# Fitting a minibinder to DinB, swap by swap

A tyrosine on one helix of the bacterial damage-inducible protein DinB sits in the middle of this binding site. Its ring offers a flat surface for packing and its hydroxyl a hydrogen bond, and two helices of a 66-residue minibinder gather around it. Every structure and binding effect described here is computed, not measured.

The DinB target: MGRSMTAEMVRTLYRYSAWATARIFQTATRLSPAELASPSGASFSSVRETLVHIMAAQWIWLSRWNGTSPTSMLDPREFPDLASIRARWDQIEADTQRFVATVTDAELAKVVEYRNTRGERWAYPLWQQVVHQVNHATYHRGEVGISRPRVDSRALGPDRGRHAAIRRDRDRRRARQGRRVSQHPR

The starting binder: MDDEELAAEHFKIQLKVFKEHIGDFDLKSELEGVIDELEYFLEHAKNPGLKEVFKEVLKEFKEILK

Predicted structure:
Amino acid sequence: MGRSMTAEMVRTLYRYSAWATARIFQTATRLSPAELASPSGASFSSVRETLVHIMAAQWIWLSRWNGTSPTSMLDPREFPDLASIRARWDQIEADTQRFVATVTDAELAKVVEYRNTRGERWAYPLWQQVVHQVNHATYHRGEVGISRPRVDSRALGPDRGRHAAIRRDRDRRRARQGRRVSQHPR
Amino acid sequence: MDDEELAAEHFKIQLKVFKEHIGDFDLKSELEGVIDELEYFLEHAKNPGLKEVFKEVLKEFKEILK
Repeated sequence: MGRSMTAEMVRTLYRYSAWATARIFQTATRLSPAELASPSGASFSSVRETLVHIMAAQWIWLSRWNGTSPTSMLDPREFPDLASIRARWDQIEADTQRFVATVTDAELAKVVEYRNTRGERWAYPLWQQVVHQVNHATYHRGEVGISRPRVDSRALGPDRGRHAAIRRDRDRRRARQGRRVSQHPR
Repeated sequence: MDDEELAAEHFKIQLKVFKEHIGDFDLKSELEGVIDELEYFLEHAKNPGLKEVFKEVLKEFKEILK
């Protein structure tokens, strides 16, 4: 028991996650279409694609906890603008909150199996999967620059990878693999 | 709970998780992302008491990394 999380801790993690998601949307609404399309870091070719990736990771992990194992991530081409991302993400967030509202300490301690998008079987305690999902979202929010009121060319300057590279070198290998969103290193 | 209080509770939970499970390589990479976000709160926090909480939690995270 000393290595498991309580359900209340998980609800706090997801209350924070919902706040951070809302904040990143507030930041993103101030971006022009050109800024949304510009690189946000090493992982993805645009801020828009990074946002879709954060959303898709939340969706796929929630699907796994609900007993399905999707074979592919959400396709960013289906989300051409913030309005489409927001509409889908609101649904995913509501489903996430329903899940964590009823999860129990005992469930969090149990090993839960899932299949990644390549069909490979993995198994970890549910609490580890929860922490992983929350923290992968944190990492990619950093790529969008949640601490900045807007992304512009002066902030990314002559070192086009500098904003992304500040934190991305240590995680770039992980972020470039599609399995990273769905896989624990074990 | 206001935004800064929620963030403080979140980072205390994260600190507990990382102190108990630091041996996992992916947890180390996630720790660096958590630290980046915590540094944002320390820089911008308006509540002096919560600013001290963020500073204390950040110190403990950095001990984990050394």

The binder's first helix lays Leu6, Ala7 and His10 against that tyrosine, DinB's Tyr16, while its second helix adds Glu37 and Phe41. This starting binder is our first reference. Each design is built from the current reference, and its swaps carry forward only if predicted binding improves.

## Glu30Leu/Asp36Glu

Glu30Leu/Asp36Glu is a predicted step back from the reference. On the binder's second helix, Glu30 hydrogen-bonds to DinB's His132 and rests against Asn135. Leucine keeps the packing but has no polar group to offer the histidine. Glu36 only grazes the target's Gly142, so the missing hydrogen bond is the likelier cost.

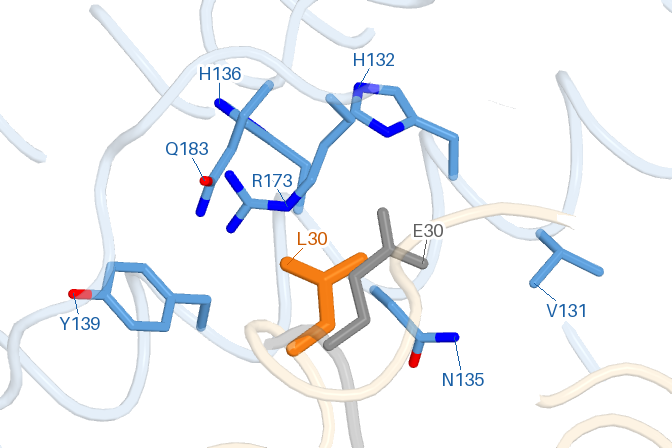
Glu30Leu near DinB's His132 and Asn135, with the old side chain in gray, the new one in orange and target residues in blue. In every panel, a dashed line is a polar contact in that particular model; some don't hold up in repeat predictions, and the text doesn't count them.

## Asp3Leu/Phe25Tyr

With Asp3Leu/Phe25Tyr, the binder is expected to bind about as before. On the first helix, Leu3 still leans on DinB's Trp19 but gives up aspartate's hydrogen bond to it. In the loop, Tyr25 meets the target's Arg179, where phenylalanine had no steady partner. The loss and gain may cancel, or both may be minor.

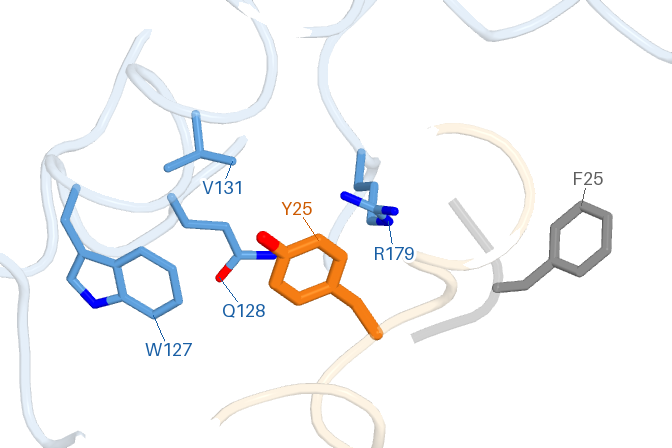
Phe25Tyr with DinB's Trp127, Gln128, Val131 and Arg179, the old binder overlaid on the new pose.

## Phe11Leu/Asp26Ala/Glu39Asp

Phe11Leu/Asp26Ala/Glu39Asp pushes predicted binding downward. Alanine removes the loop's salt bridge to DinB's Arg174, and Leu11 on the first helix loses a faint contact with the target's Tyr16. Binder position 39 has no steady partner either way. The binder also shifts on the target, and no single swap can be blamed.

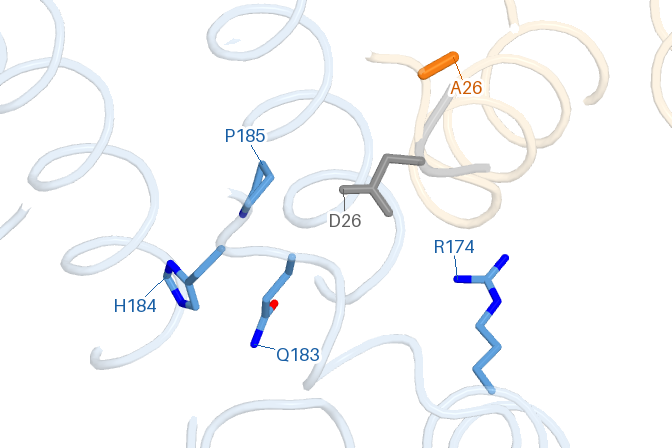
Asp26Ala with DinB's Arg174, Gln183, His184 and Pro185.

## Ala7Leu/Asp36Tyr/Tyr40Lys

Placed in the reference, Ala7Leu/Asp36Tyr/Tyr40Lys shifts modelled binding unfavorably. On the second helix, Tyr40 loses its packing and hydrogen bond with DinB's Arg23, and the replacement lysine lands near Arg148, positive beside positive. That repulsion plausibly hurts. Leu7 reaches the target's Trp19 as well as Tyr16, and Tyr36 settles on Gly142, but extra contact need not mean a better fit.

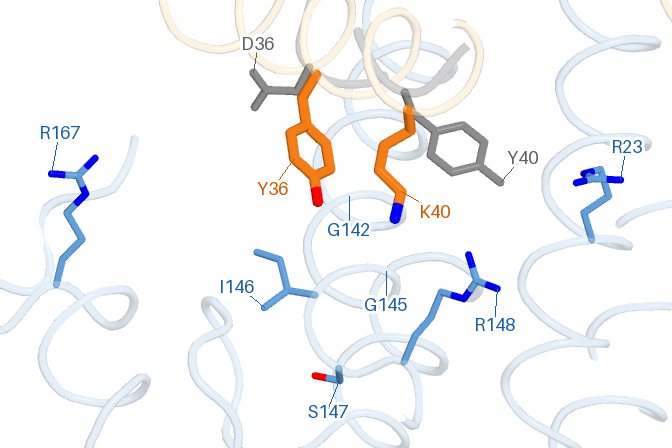
Asp36Tyr and Tyr40Lys with DinB's Arg23, Gly142 and Arg148.

## Lys16Pro/His21Ala/Asp36His

Under Lys16Pro/His21Ala/Asp36His, computed affinity holds roughly steady. The first helix gives up Lys16's contact with DinB's Met9 and His21's with Trp127, and proline generally strains a helix. Meanwhile, previously idle position 36 hydrogen-bonds through histidine to the target's Ser147 and Arg148, which may compensate.

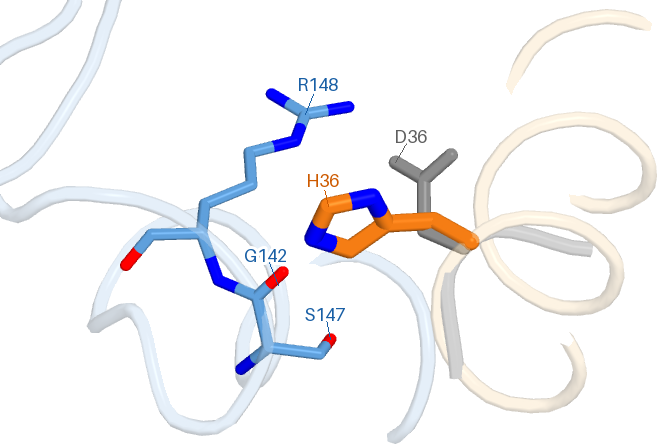
Asp36His with DinB's Gly142, Ser147 and Arg148, the old binder overlaid on the new pose.

## Glu9Lys/Glu37Phe

Glu9Lys/Glu37Phe is expected to weaken the complex greatly. The binder's Glu37 uses its carboxylate twice, in a hydrogen bond to DinB's Tyr16 and a salt bridge to Arg141. Phenylalanine lies against Thr138, Arg141 and Gly142 but can make neither bond, and the binder's Phe41 slips off Tyr16. This looks costly, although Lys9, now closer against the target's Thr12, may contribute.

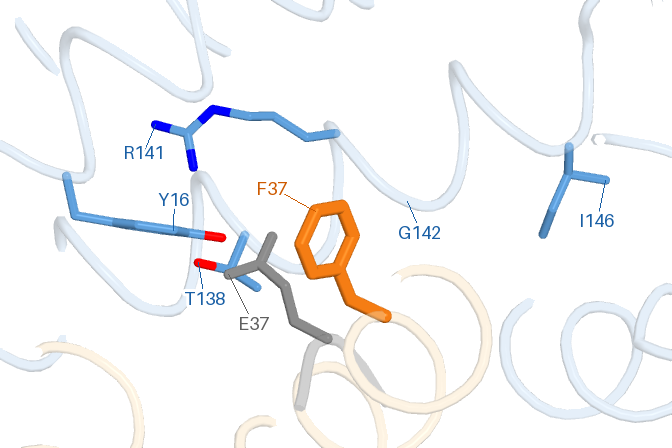
Glu37Phe among DinB's Tyr16, Thr138, Arg141 and Gly142.

## Ala7His/Asp24Asn

Ala7His/Asp24Asn marks a large predicted regression from the reference. Little Ala7 fits against DinB's Tyr16, whereas histidine spreads onto Trp19 too, and the binder moves, taking His10 off the target's Leu13. Loop position 24 has no steady contact before or after. Leu7 came with similar changes, suggesting that bulk here disturbs the first helix's seating.

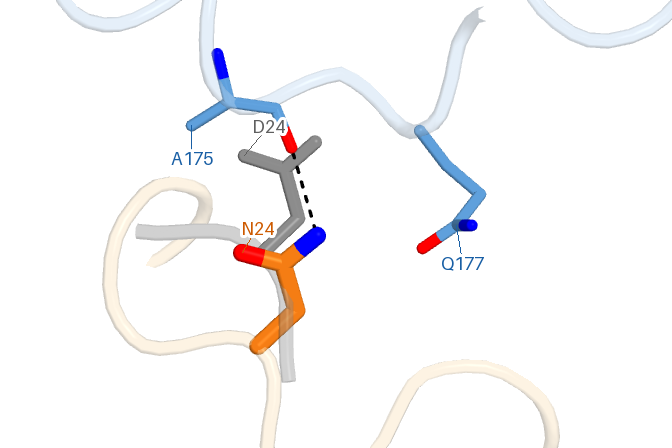
Asp24Asn with DinB's Ala175 and Gln177, the old binder overlaid on the new pose.

## Gln14Ala/Glu37Leu

Carrying Gln14Ala/Glu37Leu, the binder is predicted to bind far less readily. In the reference, Gln14 on the first helix touches DinB's Leu13 and hydrogen-bonds to Asn135, while Glu37 holds Tyr16 and Arg141. Neither replacement side chain can form such polar links. This design cannot be placed reliably on the target, so its new contacts are unknown.

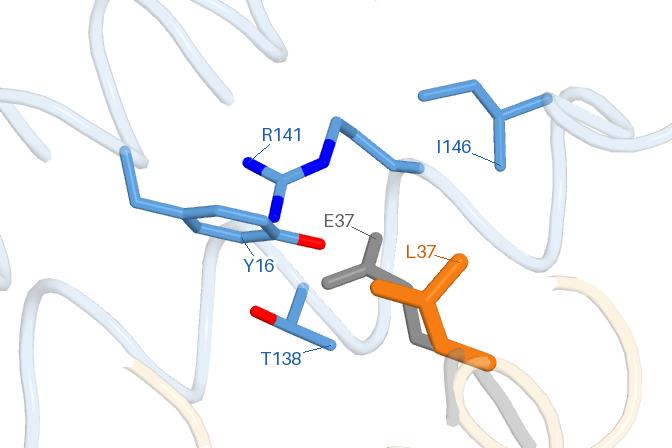
Glu37Leu with DinB's Tyr16, Thr138 and Arg141, the variant overlaid on the earlier design's pose.

## Gln14Tyr/Glu37Met

Gln14Tyr/Glu37Met sends computed binding downward. Tyr14 keeps the contact with DinB's Leu13, packs along Val131, Val134 and Asn135, and hydrogen-bonds to the target's backbone. Met37, however, retains only Thr138. Every uncharged replacement for Glu37 so far accompanies a setback, which points to its carboxylate, though none is tested alone.

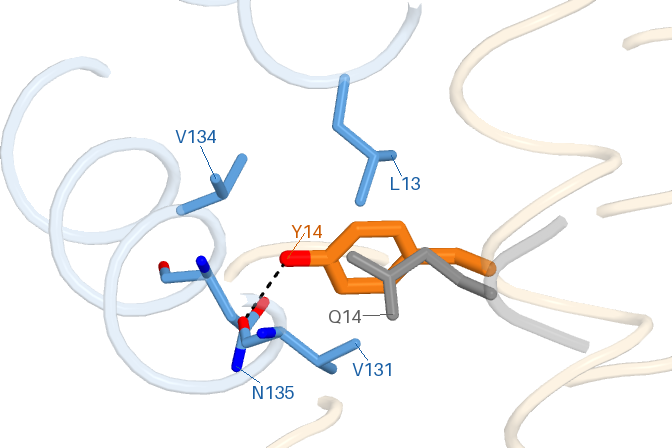
Gln14Tyr among DinB's Leu13, Val131, Val134 and Asn135.

## His10Lys/Phe18Ala

Introduced into the reference, His10Lys/Phe18Ala leaves predicted binding about where it was. Lys10 covers DinB's Leu13 and Tyr16 as histidine did, perhaps using its long hydrocarbon stem. Further along the first helix, Phe18 only brushed the target's Asn135, so trimming it removes little contact.

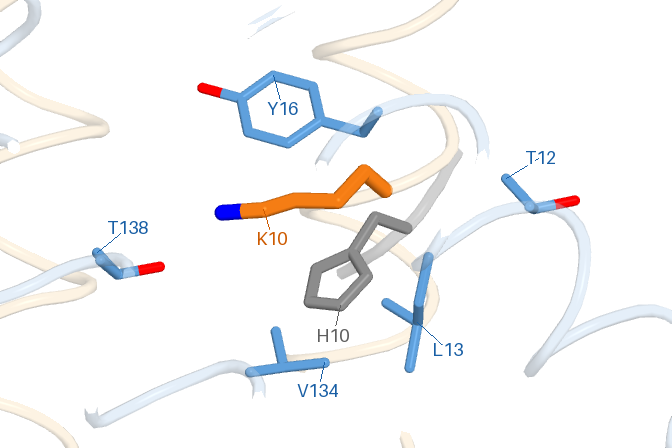
His10Lys beside DinB's Thr12, Leu13 and Tyr16.

## His21Asn/Leu27Ser

With His21Asn/Leu27Ser, modelled affinity rises, and this design becomes the reference. Asn21, at the end of the first helix, rests on DinB's Trp127 just as histidine did. Loop position 27 has no steady target contact as leucine or serine. Nearby, the binder's Phe25 picks up the target's Tyr124, so the loop may sit differently, but the swapped residues' own contacts do not explain the gain.

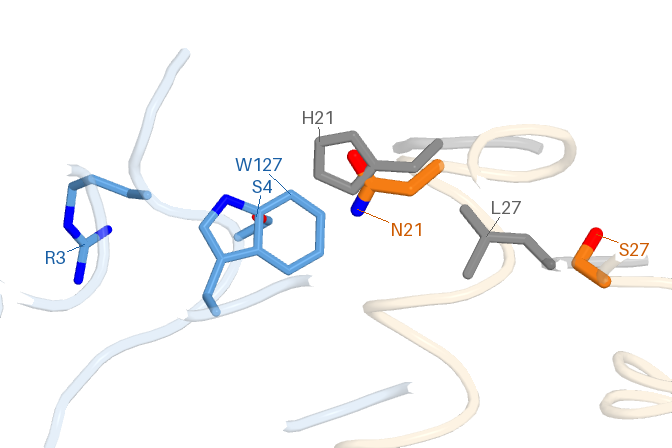
His21Asn and Leu27Ser with DinB's Arg3, Ser4 and Trp127.

## Glu9Ser/Glu20His/Asp26Asn

Glu9Ser/Glu20His/Asp26Asn is expected to leave the complex about as strong as the new reference. Ser9 skims DinB's Thr12 as glutamate did, and binder position 20 still lacks a steady partner. Position 26 exchanges a now marginal contact with the target's Arg174 for equally light ones with Val131, His132 and Asn135.

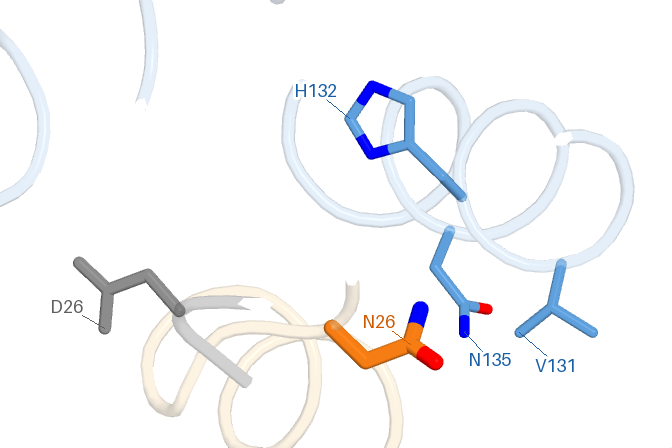
Asp26Asn with DinB's Val131, His132 and Asn135, the old binder overlaid on the new pose.

## Asp3Tyr/Gly33Gln

Asp3Tyr/Gly33Gln is predicted to fall short of the reference. Tyr3 stays on DinB's Trp19 without the hydrogen bond, a loss tolerated in the Leu3 design. On the second helix, Gly33 only skirted the target's Thr138, while glutamine presses on Tyr139. The added bulk may displace the binder, whose Glu30 loses its bond to His132 and whose Phe25 leaves Tyr124 and Gln128.

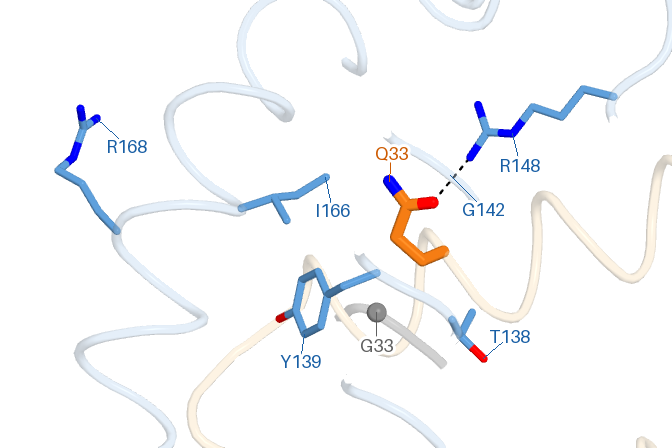
Gly33Gln beside DinB's Thr138, Tyr139 and Gly142.

## Leu6Glu/Glu9Asp/Asn21Glu

After Leu6Glu/Glu9Asp/Asn21Glu, the binder is expected to engage DinB much less readily. Leu6 lay across the target's Arg15 and Tyr16; glutamate gains a salt bridge to the arginine but abandons the ring. Glu21 loses DinB's Trp127, Phe25 loses Tyr124 and Gln128, and Asp9 hardly reaches Thr12. A new charge pair apparently cannot repay so much lost packing.

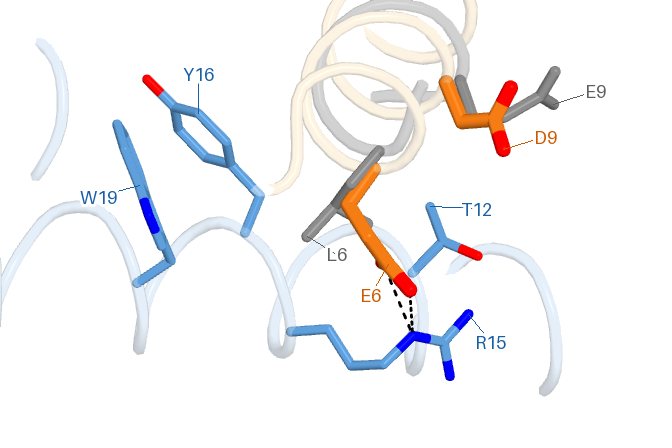
Leu6Glu and Glu9Asp with DinB's Thr12, Arg15, Tyr16 and Trp19.

## Glu20Asp/Asp26Ile/Tyr40Glu

Glu20Asp/Asp26Ile/Tyr40Glu pushes predicted binding upward, and all three swaps join the reference. Glu40 trades tyrosine's contacts with DinB's Arg23 for a salt bridge to Arg148, the residue where Lys40 met a like charge. Ile26 gives the loop a hydrophobic contact with the target's Val131, and neighboring Phe25 moves from Tyr124 onto Trp127 and Val131. Asp20 merely grazes DinB's Met1. Charge pairing and loop packing are both plausible contributors, and their shares cannot be separated.

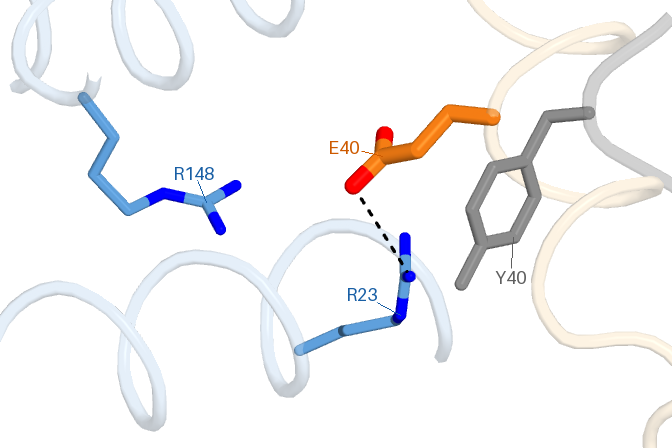
Tyr40Glu with DinB's Arg23 and Arg148.

## Glu9Lys/Gly33Ala

Added to this reference, Glu9Lys/Gly33Ala shifts computed binding sharply for the worse. Lys9 loses glutamate's packing against DinB's Thr12, and Ala33 loses glycine's light touch on Thr138 and Tyr139. As the binder moves, Ile26 leaves the target's Val131, Glu30 loses its bond to His132, and Glu37 stops packing against Tyr16. Even a methyl group may be too much at position 33, but Lys9 has now appeared in two large setbacks and is also suspect.

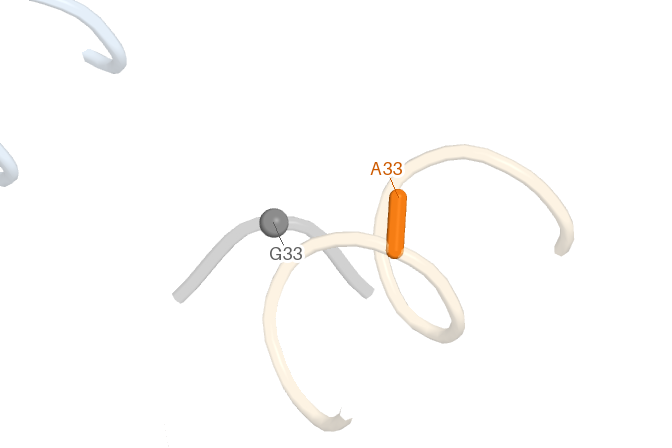
Gly33Ala, with the old binder overlaid on the new pose and no DinB residue close enough to draw.

## His10Tyr/Asp20Glu/Phe41Val

With His10Tyr/Asp20Glu/Phe41Val, predicted affinity stays about level. Tyr10 keeps DinB's Tyr16, adds Leu13 and Val134, and hydrogen-bonds to Thr138. Val41 still meets the target's Trp19, while Glu20 only brushes Arg3. The binder's Glu40 loses its salt bridge to Arg148, possibly offsetting what the tyrosine adds.

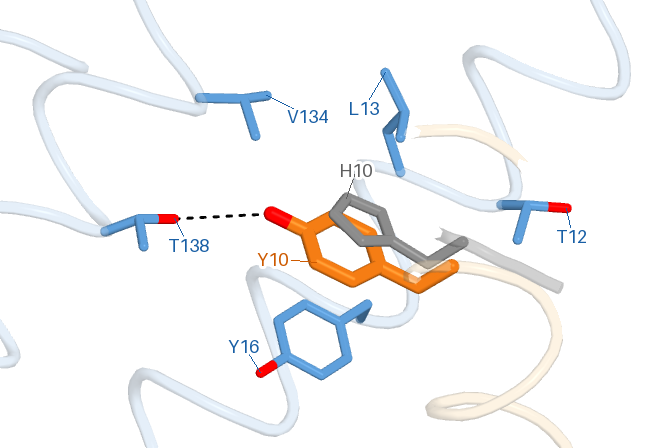
His10Tyr among DinB's Leu13, Tyr16, Val134 and Thr138.

## Phe25Val/Val34Ile/His44Glu

Phe25Val/Val34Ile/His44Glu is expected to weaken the complex. Val25 keeps DinB's Trp127, Gln128 and Val131 and adds a backbone hydrogen bond to His132. On the second helix, Ile34 firms up a contact with the target's Asn135, and Glu44 forms a new salt bridge to Arg23. Yet the binder's Phe11 and Phe18 come off Tyr16 and Asn135, respectively. Lost aromatic packing may matter, but the contacts give no clear explanation.

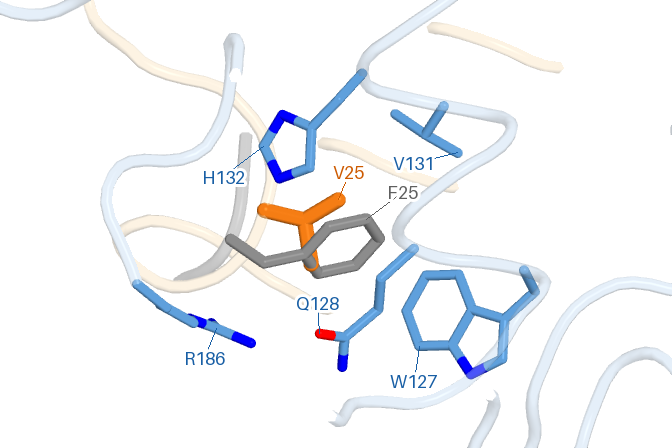
Phe25Val with DinB's Trp127, Gln128, Val131 and His132.

## The resulting binder

The best design by predicted binding carries Glu20Asp/His21Asn/Asp26Ile/Leu27Ser/Tyr40Glu. It improves on the start, and its interface is modelled with confidence.

Its sequence: MDDEELAAEHFKIQLKVFKDNIGDFISKSELEGVIDELEEFLEHAKNPGLKEVFKEVLKEFKEILK

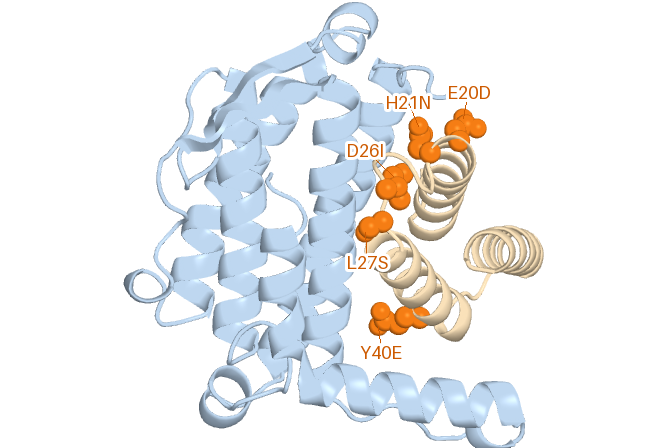
The whole final complex, with DinB in pale blue, the binder in pale orange and the side chains that differ from the start as orange spheres.

## What DinB wants from a binder

The predictions favor close packing around DinB's Tyr16 and Trp19, with a hydrophobic Leu6 and a small Ala7 on the binder. Ile13 and Val17, never swapped, continue that surface, and Gln14 hydrogen-bonds to the target's Asn135. Binder position 10 appears to accept histidine, lysine or tyrosine, and position 41 phenylalanine or valine.

On the second helix, they favor glutamates with specific target partners: Glu30 for His132, Glu37 for Tyr16 and Arg141, and Glu40 for Arg148. In the loop, they favor hydrophobic Phe25 and Ile26 against the patch around DinB's Trp127 and Val131.

Since swaps always come in groups, each preference is an inference. On that footing, the predictions argue against nonpolar replacements for Glu30 or Glu37, enlarging Ala7 or Gly33, an acid at position 6, and lysine at position 9 or 40.